# Exploring a nanobody interface with acylphosphatase

The target is an acylphosphatase from Hyphomicrobiales: MTDRAIVHVTVRGRVQGVGYRAWVEDQAILNGLDGWVRNRSDGSVEALFEGPSDDVAAMVAACRMGPPSARVDAVTANPATSDQLKPRQPGGTFSVLPTL

The starting binder is a 121-residue nanobody: QVQLQESGGGLVQPGGSLRLSCAASGFTVSSSNMYWVRQAPEKGLEWVSTITSSGGKKYYADSVKGRFTVSRDNAKNTLYLQMNSLKPEDAAQYYCAKLDISPTLPAKEYRGQGTQVTVSS

Predicted structure:
Amino acid sequence: MTDRAIVHVTVRGRVQGVGYRAWVEDQAILNGLDGWVRNRSDGSVEALFEGPSDDVAAMVAACRMGPPSARVDAVTANPATSDQLKPRQPGGTFSVLPTL
Amino acid sequence: QVQLQESGGGLVQPGGSLRLSCAASGFTVSSSNMYWVRQAPEKGLEWVSTITSSGGKKYYADSVKGRFTVSRDNAKNTLYLQMNSLKPEDAAQYYCAKLDISPTLPAKEYRGQGTQVTVSS
């Protein structure tokens, strides 16, 4: 049985304007994860990760760091559903979405 | 009840080595995704390293690659962080942590009390 997870993540802190989304995209692609990342108007970064549960958990843990210029104050993660993957490009892997 | 107890911190000179230990109870480390984070004064938490469950994939922050090694001893239910070639910027309170991903509940992080690593000449 293959354990897969879909996790919605919110990252708060000095995480916009510091290359955070690009860093998330690079790490997610490197680890073979599906999903998306975007800025939120409240200053947070929002992401969705889908893949093997272990790899998703490792990605969520890595979100506490981000790129060198980021300062991450909080990471929250909640279960998500496949419907939440819809904003990404069809047939694609990981997407950077417009700010919402 | 999940408990994590870090040990092995201390004072070391630049270039020195330390091995941190994280004794776990209430769960099996080999069935869990375990990671190390650290916090220096006036900084946020910084992820250092992850070891995944039975598959044993290991991930490291760029700042520690080649110098730190994460491992576990399943018989002792203990996680380790071997830190070599220590630098002043590695000085921090080090925590081991467990992240539980749930299909129905918010992810839950468990973290110990930490152990202090000081690097000074």
């Amino acid at each position: 049985m293959t354990d897969r997870a879909i996790v919605h993540v919110t990252v708060r802190g000095r995480v916009q304007g510091v290359g955070y989304r690009a860093w998330v995209e690079d790490q997610a692609i490197l680890n073979g994860l599906d999903g998306w990342v975007r800025n939120r108007s409240d200053g947070s970064v929002e992401a969705l990760f889908e893949g093997p549960s272990d790899d998703v958990a490792a990605m969520v843990a890595a979100c506490r760091m981000g790129p060198p210029s980021a300062r991450v104050d909080a990471v929250t993660a909640n279960p998500a559903t496949s419907d939440q993957l819809k904003p990404r490009q069809p047939g694609g892997t990981f997407s950077v979405l417009p700010t919402l | 009840q999940v408990q994590l107890q870090e040990s092995g911190g201390g004072l070391v000179q630049p270039g020195g080595s330390l091995r941190l230990s994280c004794a776990a109870s209430g769960f099996t480390v080999s069935s869990s995704n375990m990671y190390w984070v650290r916090q220096a004064p006036e900084k946020g938490l910084e992820w250092v390293s992850t070891i995944t469950s039975s598959g044993g994939k290991k991930y490291y922050a760029d700042s520690v690659k080649g110098r730190f090694t994460v491992s576990r001893d399943n018989a002792k239910n203990t996680l380790y962080l071997q830190m070599n070639s220590l630098k002043p910027e590695d000085a921090a309170q080090y925590y081991c942590a467990k992240l539980d991903i749930s299909p129905t509940l918010p992810a839950k992080e468990y973290r110990g009390q930490g152990t202090q690593v000081t690097v000074s000449s």

The site centres on a helical stretch of the target, running from acidic Asp54 and Asp55, across a surface rich in alanine and valine, to Arg64 and Met65. Beside it lie strands carrying target Val7, Ala77, Asn78 and Pro79. The nanobody's CDR2 loop faces the acidic end, CDR1 and the framework cover the helix, and CDR3 reaches toward the strands.

All structures and binding effects described here are computed predictions, not measurements. Residues are numbered sequentially along each chain, without an antibody numbering scheme. Each mutant is made from, and compared with, the best binder so far, called the baseline.

## 1. T104L and L105M

What are T104L and L105M likely to do to binding?

Prediction: Likely diminish it. In CDR3, Thr104 and Leu105 only graze target Pro79. The mutant cannot be placed reliably on the target, and such faint original contacts do not explain the decline.

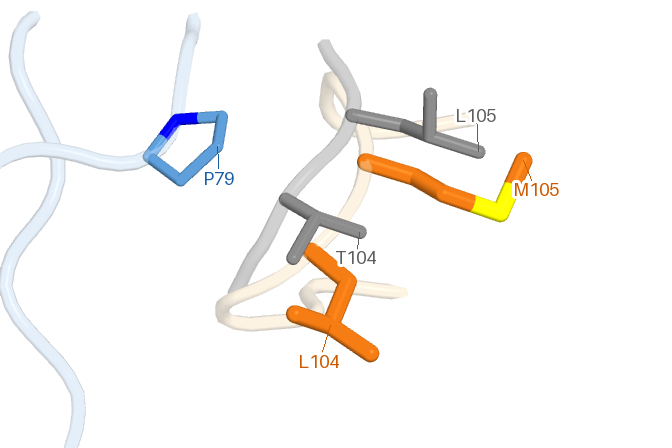
T104L and L105M near target Pro79, with old side chains in gray, new ones in orange and target residues in blue. Each close-up shows one of several predicted models, with close polar atoms joined by dashes; the text counts only contacts that most of the models share.

## 2. L105D and E109N

Does the L105D/E109N mutant retain, exceed or fall short of the baseline's binding?

Prediction: It falls far short. In the baseline's CDR3, Glu109 forms a salt bridge with target Arg64, while Leu105 brushes target Pro79. Neutral asparagine cannot preserve that charge pairing, a plausible cost, although the mutant's pose is uncertain and L105D may contribute.

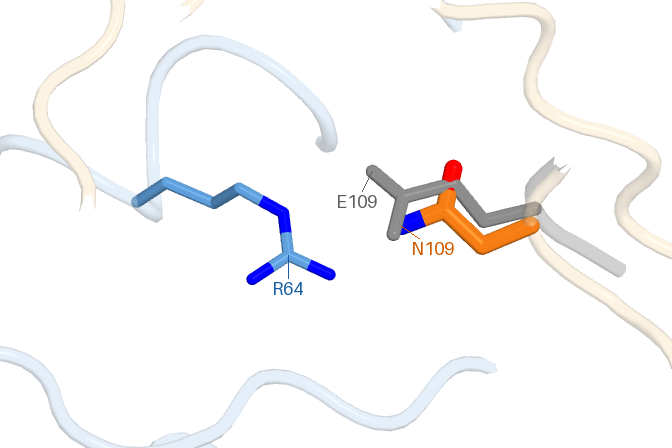
E109N beside target Arg64, with the mutant laid onto the baseline's pose.

## 3. N33V and S53R

Are N33V and S53R likely to make the binder stickier toward the target?

Prediction: Yes, likely stickier. In CDR1, Val33 keeps the contact that Asn33 makes with target Ala57 and also rests against target Asp54. In CDR2, Ser53 offers a hydrogen bond to that aspartate, whereas Arg53 packs against it, hydrogen-bonds to it through the backbone and forms salt bridges with both it and target Asp3.

A long, positive side chain seems well suited to this acidic patch, though neither mutation is tested alone. Both enter the baseline.

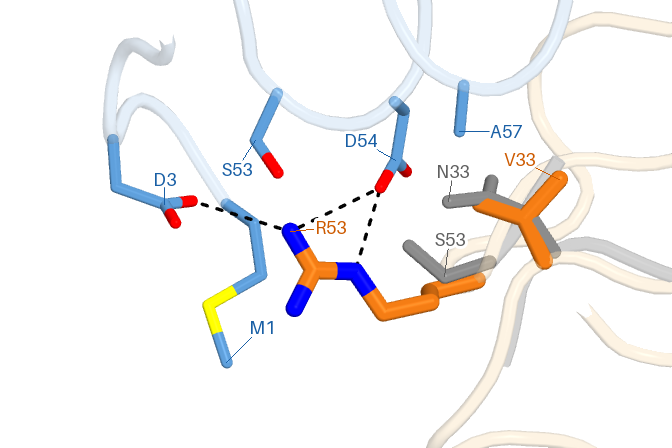
N33V and S53R among target Asp3, Ser53, Asp54 and Ala57.

## 4. T52K and A107I

What is the likely effect of T52K and A107I on binding?

Prediction: They likely weaken it. In CDR2, Lys52 keeps threonine's packing on target Asp54 and gains a salt bridge to target Asp55, but binder Lys57 loses its own bridge to that residue. In CDR3, Ile107 extends alanine's packing from target Ala77 to Val7, Asn78 and Pro79, but the backbone hydrogen bond to Ala77 disappears.

Binder Arg111 also ceases to sit near the like-charged target Arg64. The losses may outweigh these gains, with neither mutation singled out.

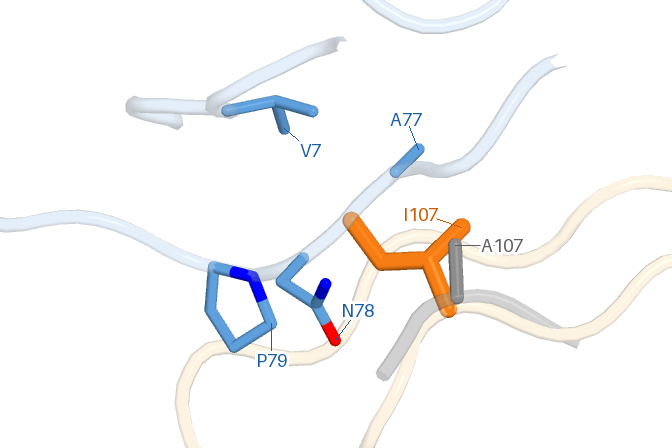
A107I beside target Val7, Ala77, Asn78 and Pro79.

## 5. I101M and P106M

Does the I101M/P106M mutant match, surpass or trail the baseline in binding?

Prediction: It trails by a wide margin. In the baseline's CDR3, Ile101 lies against target Val56 and Ala57, and Pro106 skims target residues 77 to 79. No dependable pose emerges for the mutant. Losing proline's rigid ring might unsettle the loop, but this pair cannot establish that.

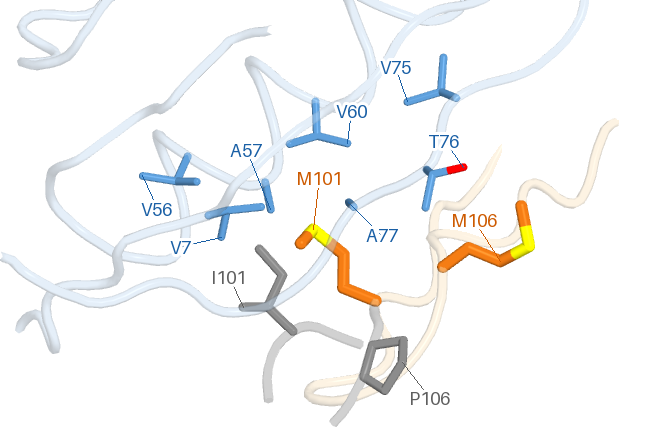
I101M and P106M with target Val7, Val56, Ala57, Val60 and Ala77.

## 6. R53G and L105K

Are R53G and L105K likely to tighten the binder's grip?

Prediction: No, they likely loosen it. Binder Gly53 keeps the backbone hydrogen bond to target Asp54 but gives up arginine's packing and salt bridges. A new backbone hydrogen bond from binder Ser54 to that aspartate apparently fails to compensate. Binder Lys105, like leucine, hardly meets target Pro79, so the missing arginine is the likelier cause.

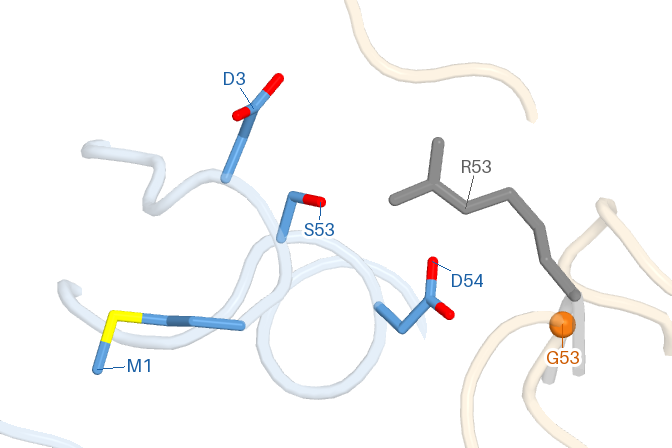
R53G near target Met1, Asp3, Ser53 and Asp54.

## 7. L99G and L105V

What are L99G and L105V likely to do to binding?

Prediction: Likely diminish it greatly. In CDR3, Leu99 covers target Ala57 and Val60, whereas Leu105 has only a glancing contact with target Pro79. Glycine has no side chain to cover that nonpolar patch. This is a reasonable explanation, though there is no reliable mutant pose to check it against.

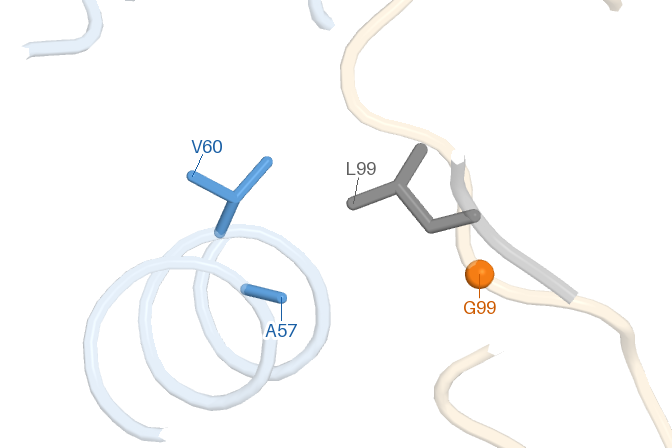
L99G opposite target Ala57 and Val60.

## 8. Y35N and Y59G

Does the Y35N/Y59G mutant retain, exceed or fall short of the baseline's binding?

Prediction: It falls far short. Tyr35 in CDR1 rests on target Ala61, while Tyr59 in CDR2 lies along the helix at target Ala58 and hydrogen-bonds to Asp55. The mutant's placement is unresolved. Broad aromatic rings can fit closely over small alanines, so removing both probably strips away useful packing.

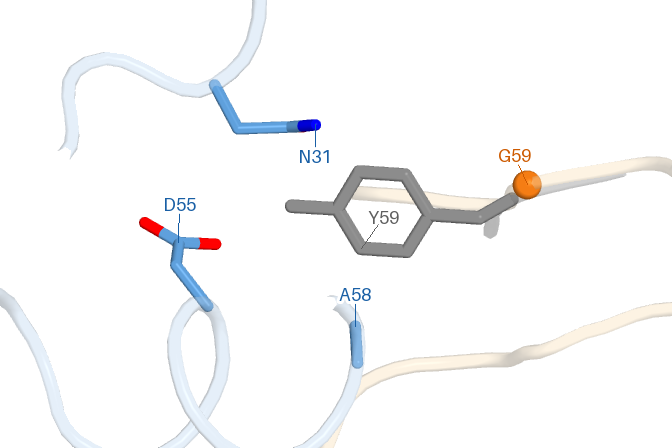
Y59G with target Asn31, Asp55 and Ala58.

## 9. R53N and P103L

Are R53N and P103L likely to make the binder stickier?

Prediction: No, likely less sticky. Binder Asn53 still packs against target Asp54 but lacks arginine's salt bridges and backbone hydrogen bond. In CDR3, Leu103 grazes target Arg4 as well as Pro79, which proline already brushes, and binder Pro106 settles against target Asn78. The lost charge pairing again looks costly, though P103L may share the responsibility.

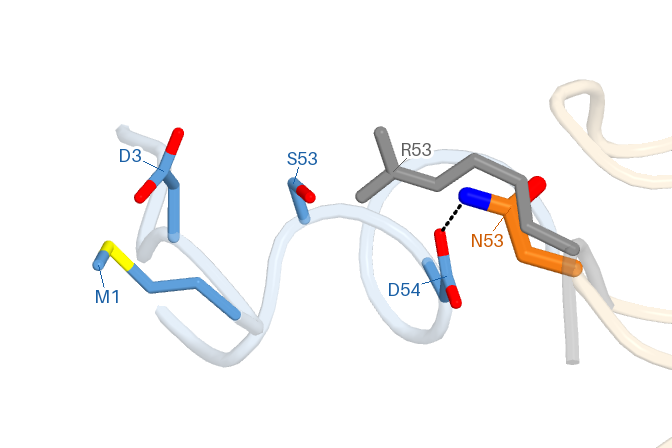
R53N beside target Met1, Asp3, Ser53 and Asp54.

## 10. I101M and A107I

What are I101M and A107I together likely to do to binding?

Prediction: Likely enhance it. Binder Met101 preserves isoleucine's packing on target Val56 and Ala57. Binder Ile107 reaches target Val7 and Asn78 while keeping both the packing and the backbone hydrogen bond that alanine makes with target Ala77.

Broader nonpolar contact with that bond intact may explain the gain, and both mutations join the baseline. Each also appears in a mutant predicted to bind less well, so its companion matters.

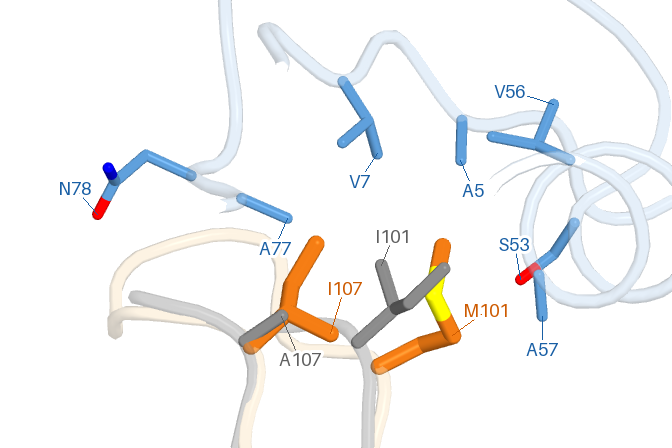
I101M and A107I against target Val7, Val56, Ala57, Ala77 and Asn78.

## 11. M101F and S102G

Does the M101F/S102G mutant equal, outdo or lag behind the baseline in binding?

Prediction: It lags far behind. Binder Phe101 adds target Ala5, Val7 and Ser53 to methionine's contacts, while Gly102, like serine, only skims target Pro79. Binder Arg53 gains a hydrogen bond to target Ser53, and binder Arg111 is no longer close to target Arg64.

These apparently helpful changes do not explain the result. The rigid ring may fit awkwardly, or glycine may loosen CDR3.

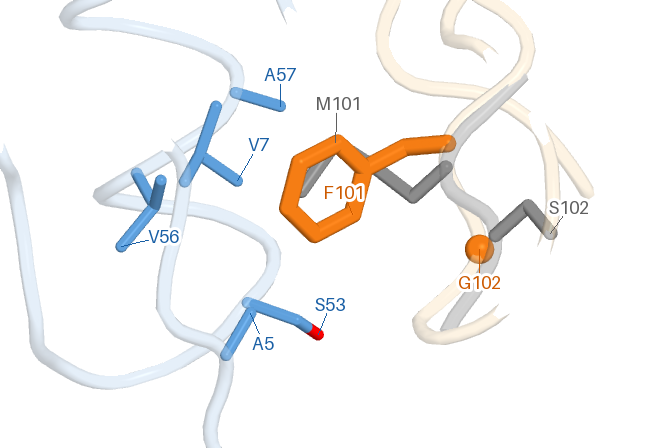
M101F and S102G with target Ala5, Val7, Ser53, Val56 and Ala57.

## 12. V33P and R53S

Are V33P and R53S likely to help the binder cling to the target?

Prediction: No, it likely clings much less well. Binder Pro33 keeps valine's contacts with target Asp54 and Ala57. Binder Ser53 hydrogen-bonds to that aspartate but cannot replace arginine's salt bridges, and binder Met101 loses its packing on target Val56. This again suggests a preference for positive charge at position 53, although proline may also strain CDR1.

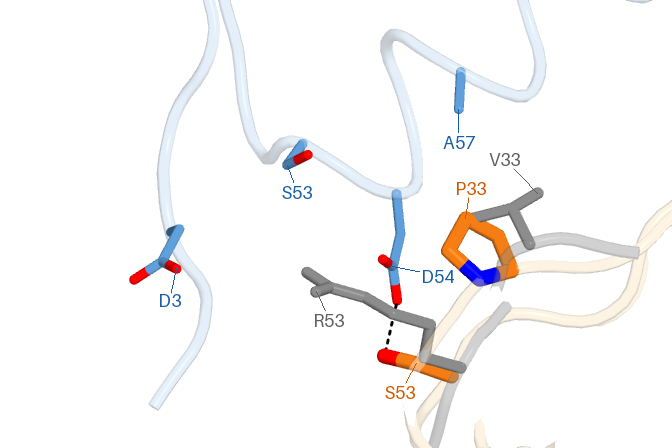
V33P and R53S near target Asp3, Ser53, Asp54 and Ala57.

## 13. V33Y and P106Y

How are V33Y and P106Y likely to affect binding?

Prediction: They likely reduce it sharply. Binder Val33 sits against target Asp54 and Ala57, and binder Pro106 lightly touches target residues 77 to 79. The mutant has no trustworthy pose, so crowding by tyrosine at position 33 and an altered CDR3 shape remain only possibilities.

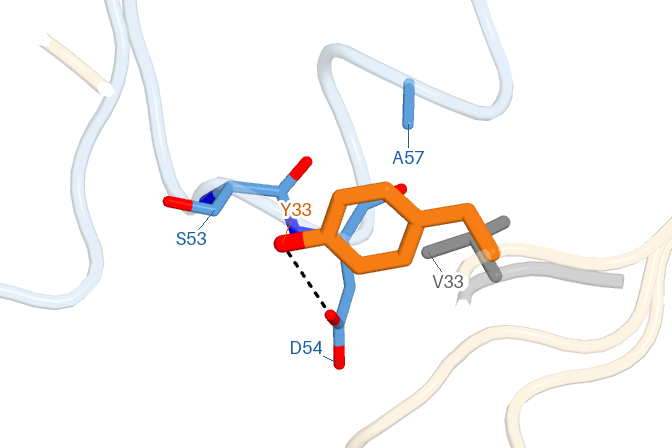
V33Y beside target Ser53, Asp54 and Ala57.

## 14. T52G and S54G

Does the T52G/S54G mutant retain, exceed or fall short of the baseline's binding?

Prediction: It exceeds it. In CDR2, Thr52 packs against target Asp54, which Gly52 only grazes. Binder Ser54 brushes the same aspartate, while Gly54 makes no consistent target contact.

Reduced contact does not itself explain the gain. Glycine's backbone freedom may let the loop settle more comfortably around the acidic patch. Both mutations are carried forward.

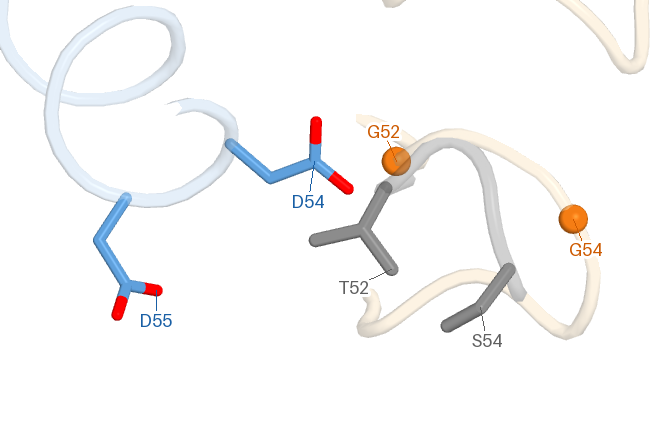
T52G and S54G next to target Asp54 and Asp55.

## 15. S102M and P103L

Are S102M and P103L likely to make the binder stickier toward the target?

Prediction: No, likely far less sticky. Both original CDR3 residues skim target Pro79. Leu103 still does, but Met102 finds no steady partner. Binder Ile107 loses its packing on target Val7 and Asn78, while binder Met101 picks up Val7 and binder Arg53 hydrogen-bonds to target Ser53. The shifts suggest that these peripheral positions influence how the rest of CDR3 sits.

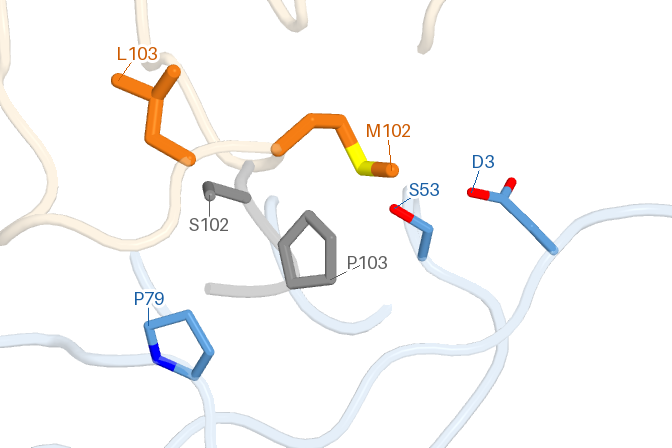
S102M and P103L with target Asp3, Ser53 and Pro79.

## 16. T50W and P103F

What are T50W and P103F likely to do to binding?

Prediction: Likely diminish it severely. Thr50 in CDR2 rests on target Ala58, and binder Pro103 just reaches target Pro79. The mutant cannot be positioned with confidence. Tryptophan may be too large for threonine's place against the helix, and replacing proline may disturb CDR3.

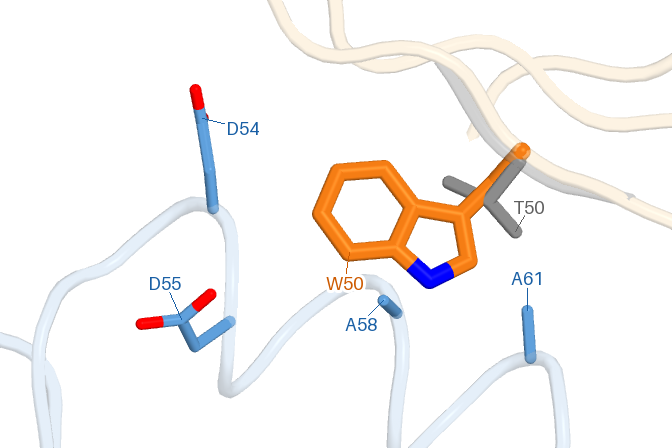
T50W near target Asp54, Asp55, Ala58 and Ala61, with the mutant laid onto the baseline's pose.

## 17. G52E and P103G

Does the G52E/P103G mutant match, exceed or fall below the baseline in binding?

Prediction: It falls far below. Where binder Gly52 only grazes target Asp54, Glu52 presses against it and brings like charges together. Binder Gly103, like proline, brushes target Pro79.

Binder Leu105 and Ile107 gain packing on that target proline, but Tyr59 and Met101 lose theirs on target Asp55 and Val56, respectively. Repulsion is a plausible cause, perhaps alongside a looser CDR3.

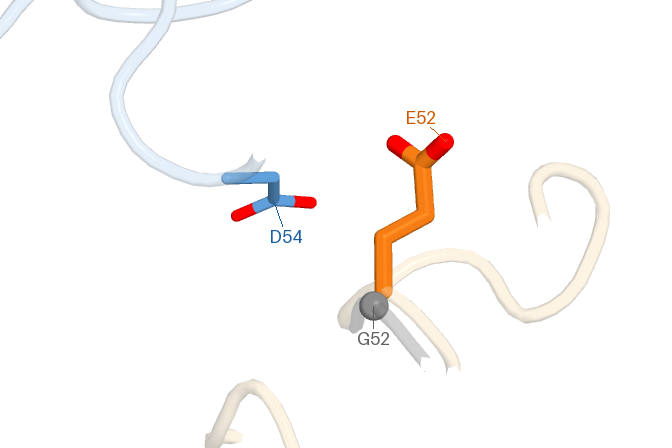
G52E beside target Asp54.

## The resulting design

Mutant 14 is the best overall, carrying N33V, T52G, S53R, S54G, I101M and A107I. It is predicted to bind far better than the starting nanobody, with moderate confidence in the modelled interface.

Its sequence is: QVQLQESGGGLVQPGGSLRLSCAASGFTVSSSVMYWVRQAPEKGLEWVSTIGRGGGKKYYADSVKGRFTVSRDNAKNTLYLQMNSLKPEDAAQYYCAKLDMSPTLPIKEYRGQGTQVTVSS

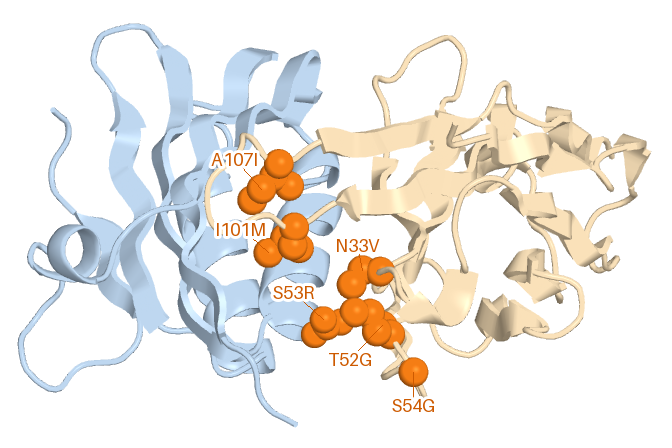
The whole final complex, with the target in pale blue, the binder in pale orange and side chains that differ from the start as orange spheres.

## What this target wants from a binder

At the acidic end, the predictions favor well-placed positive charge: binder Arg53 for target Asp3 and Asp54, and binder Lys57 for target Asp55, with glycines at binder positions 52 and 54. At the other end, binder Glu109 supplies a negative partner for target Arg64.

Along the helix, the favored design offers compact Val33 and Thr50, aromatic Tyr35, Trp47 and Tyr59, and nonpolar Leu99 and Met101. Its framework residues Glu46, Trp47 and Ala61 meet target Met65. On the strands, binder Ile107 combines nonpolar packing with a backbone hydrogen bond to target Ala77.

Because the mutations come in pairs, warnings about single binder positions are inferences. The predictions argue against removing Arg53, Leu99, Glu109 or the interface tyrosines, placing large rings at 33, 50 or 101, and putting either charge at 52. They also favor keeping Pro103 and Pro106, which touch the target only lightly but may hold CDR3 in shape.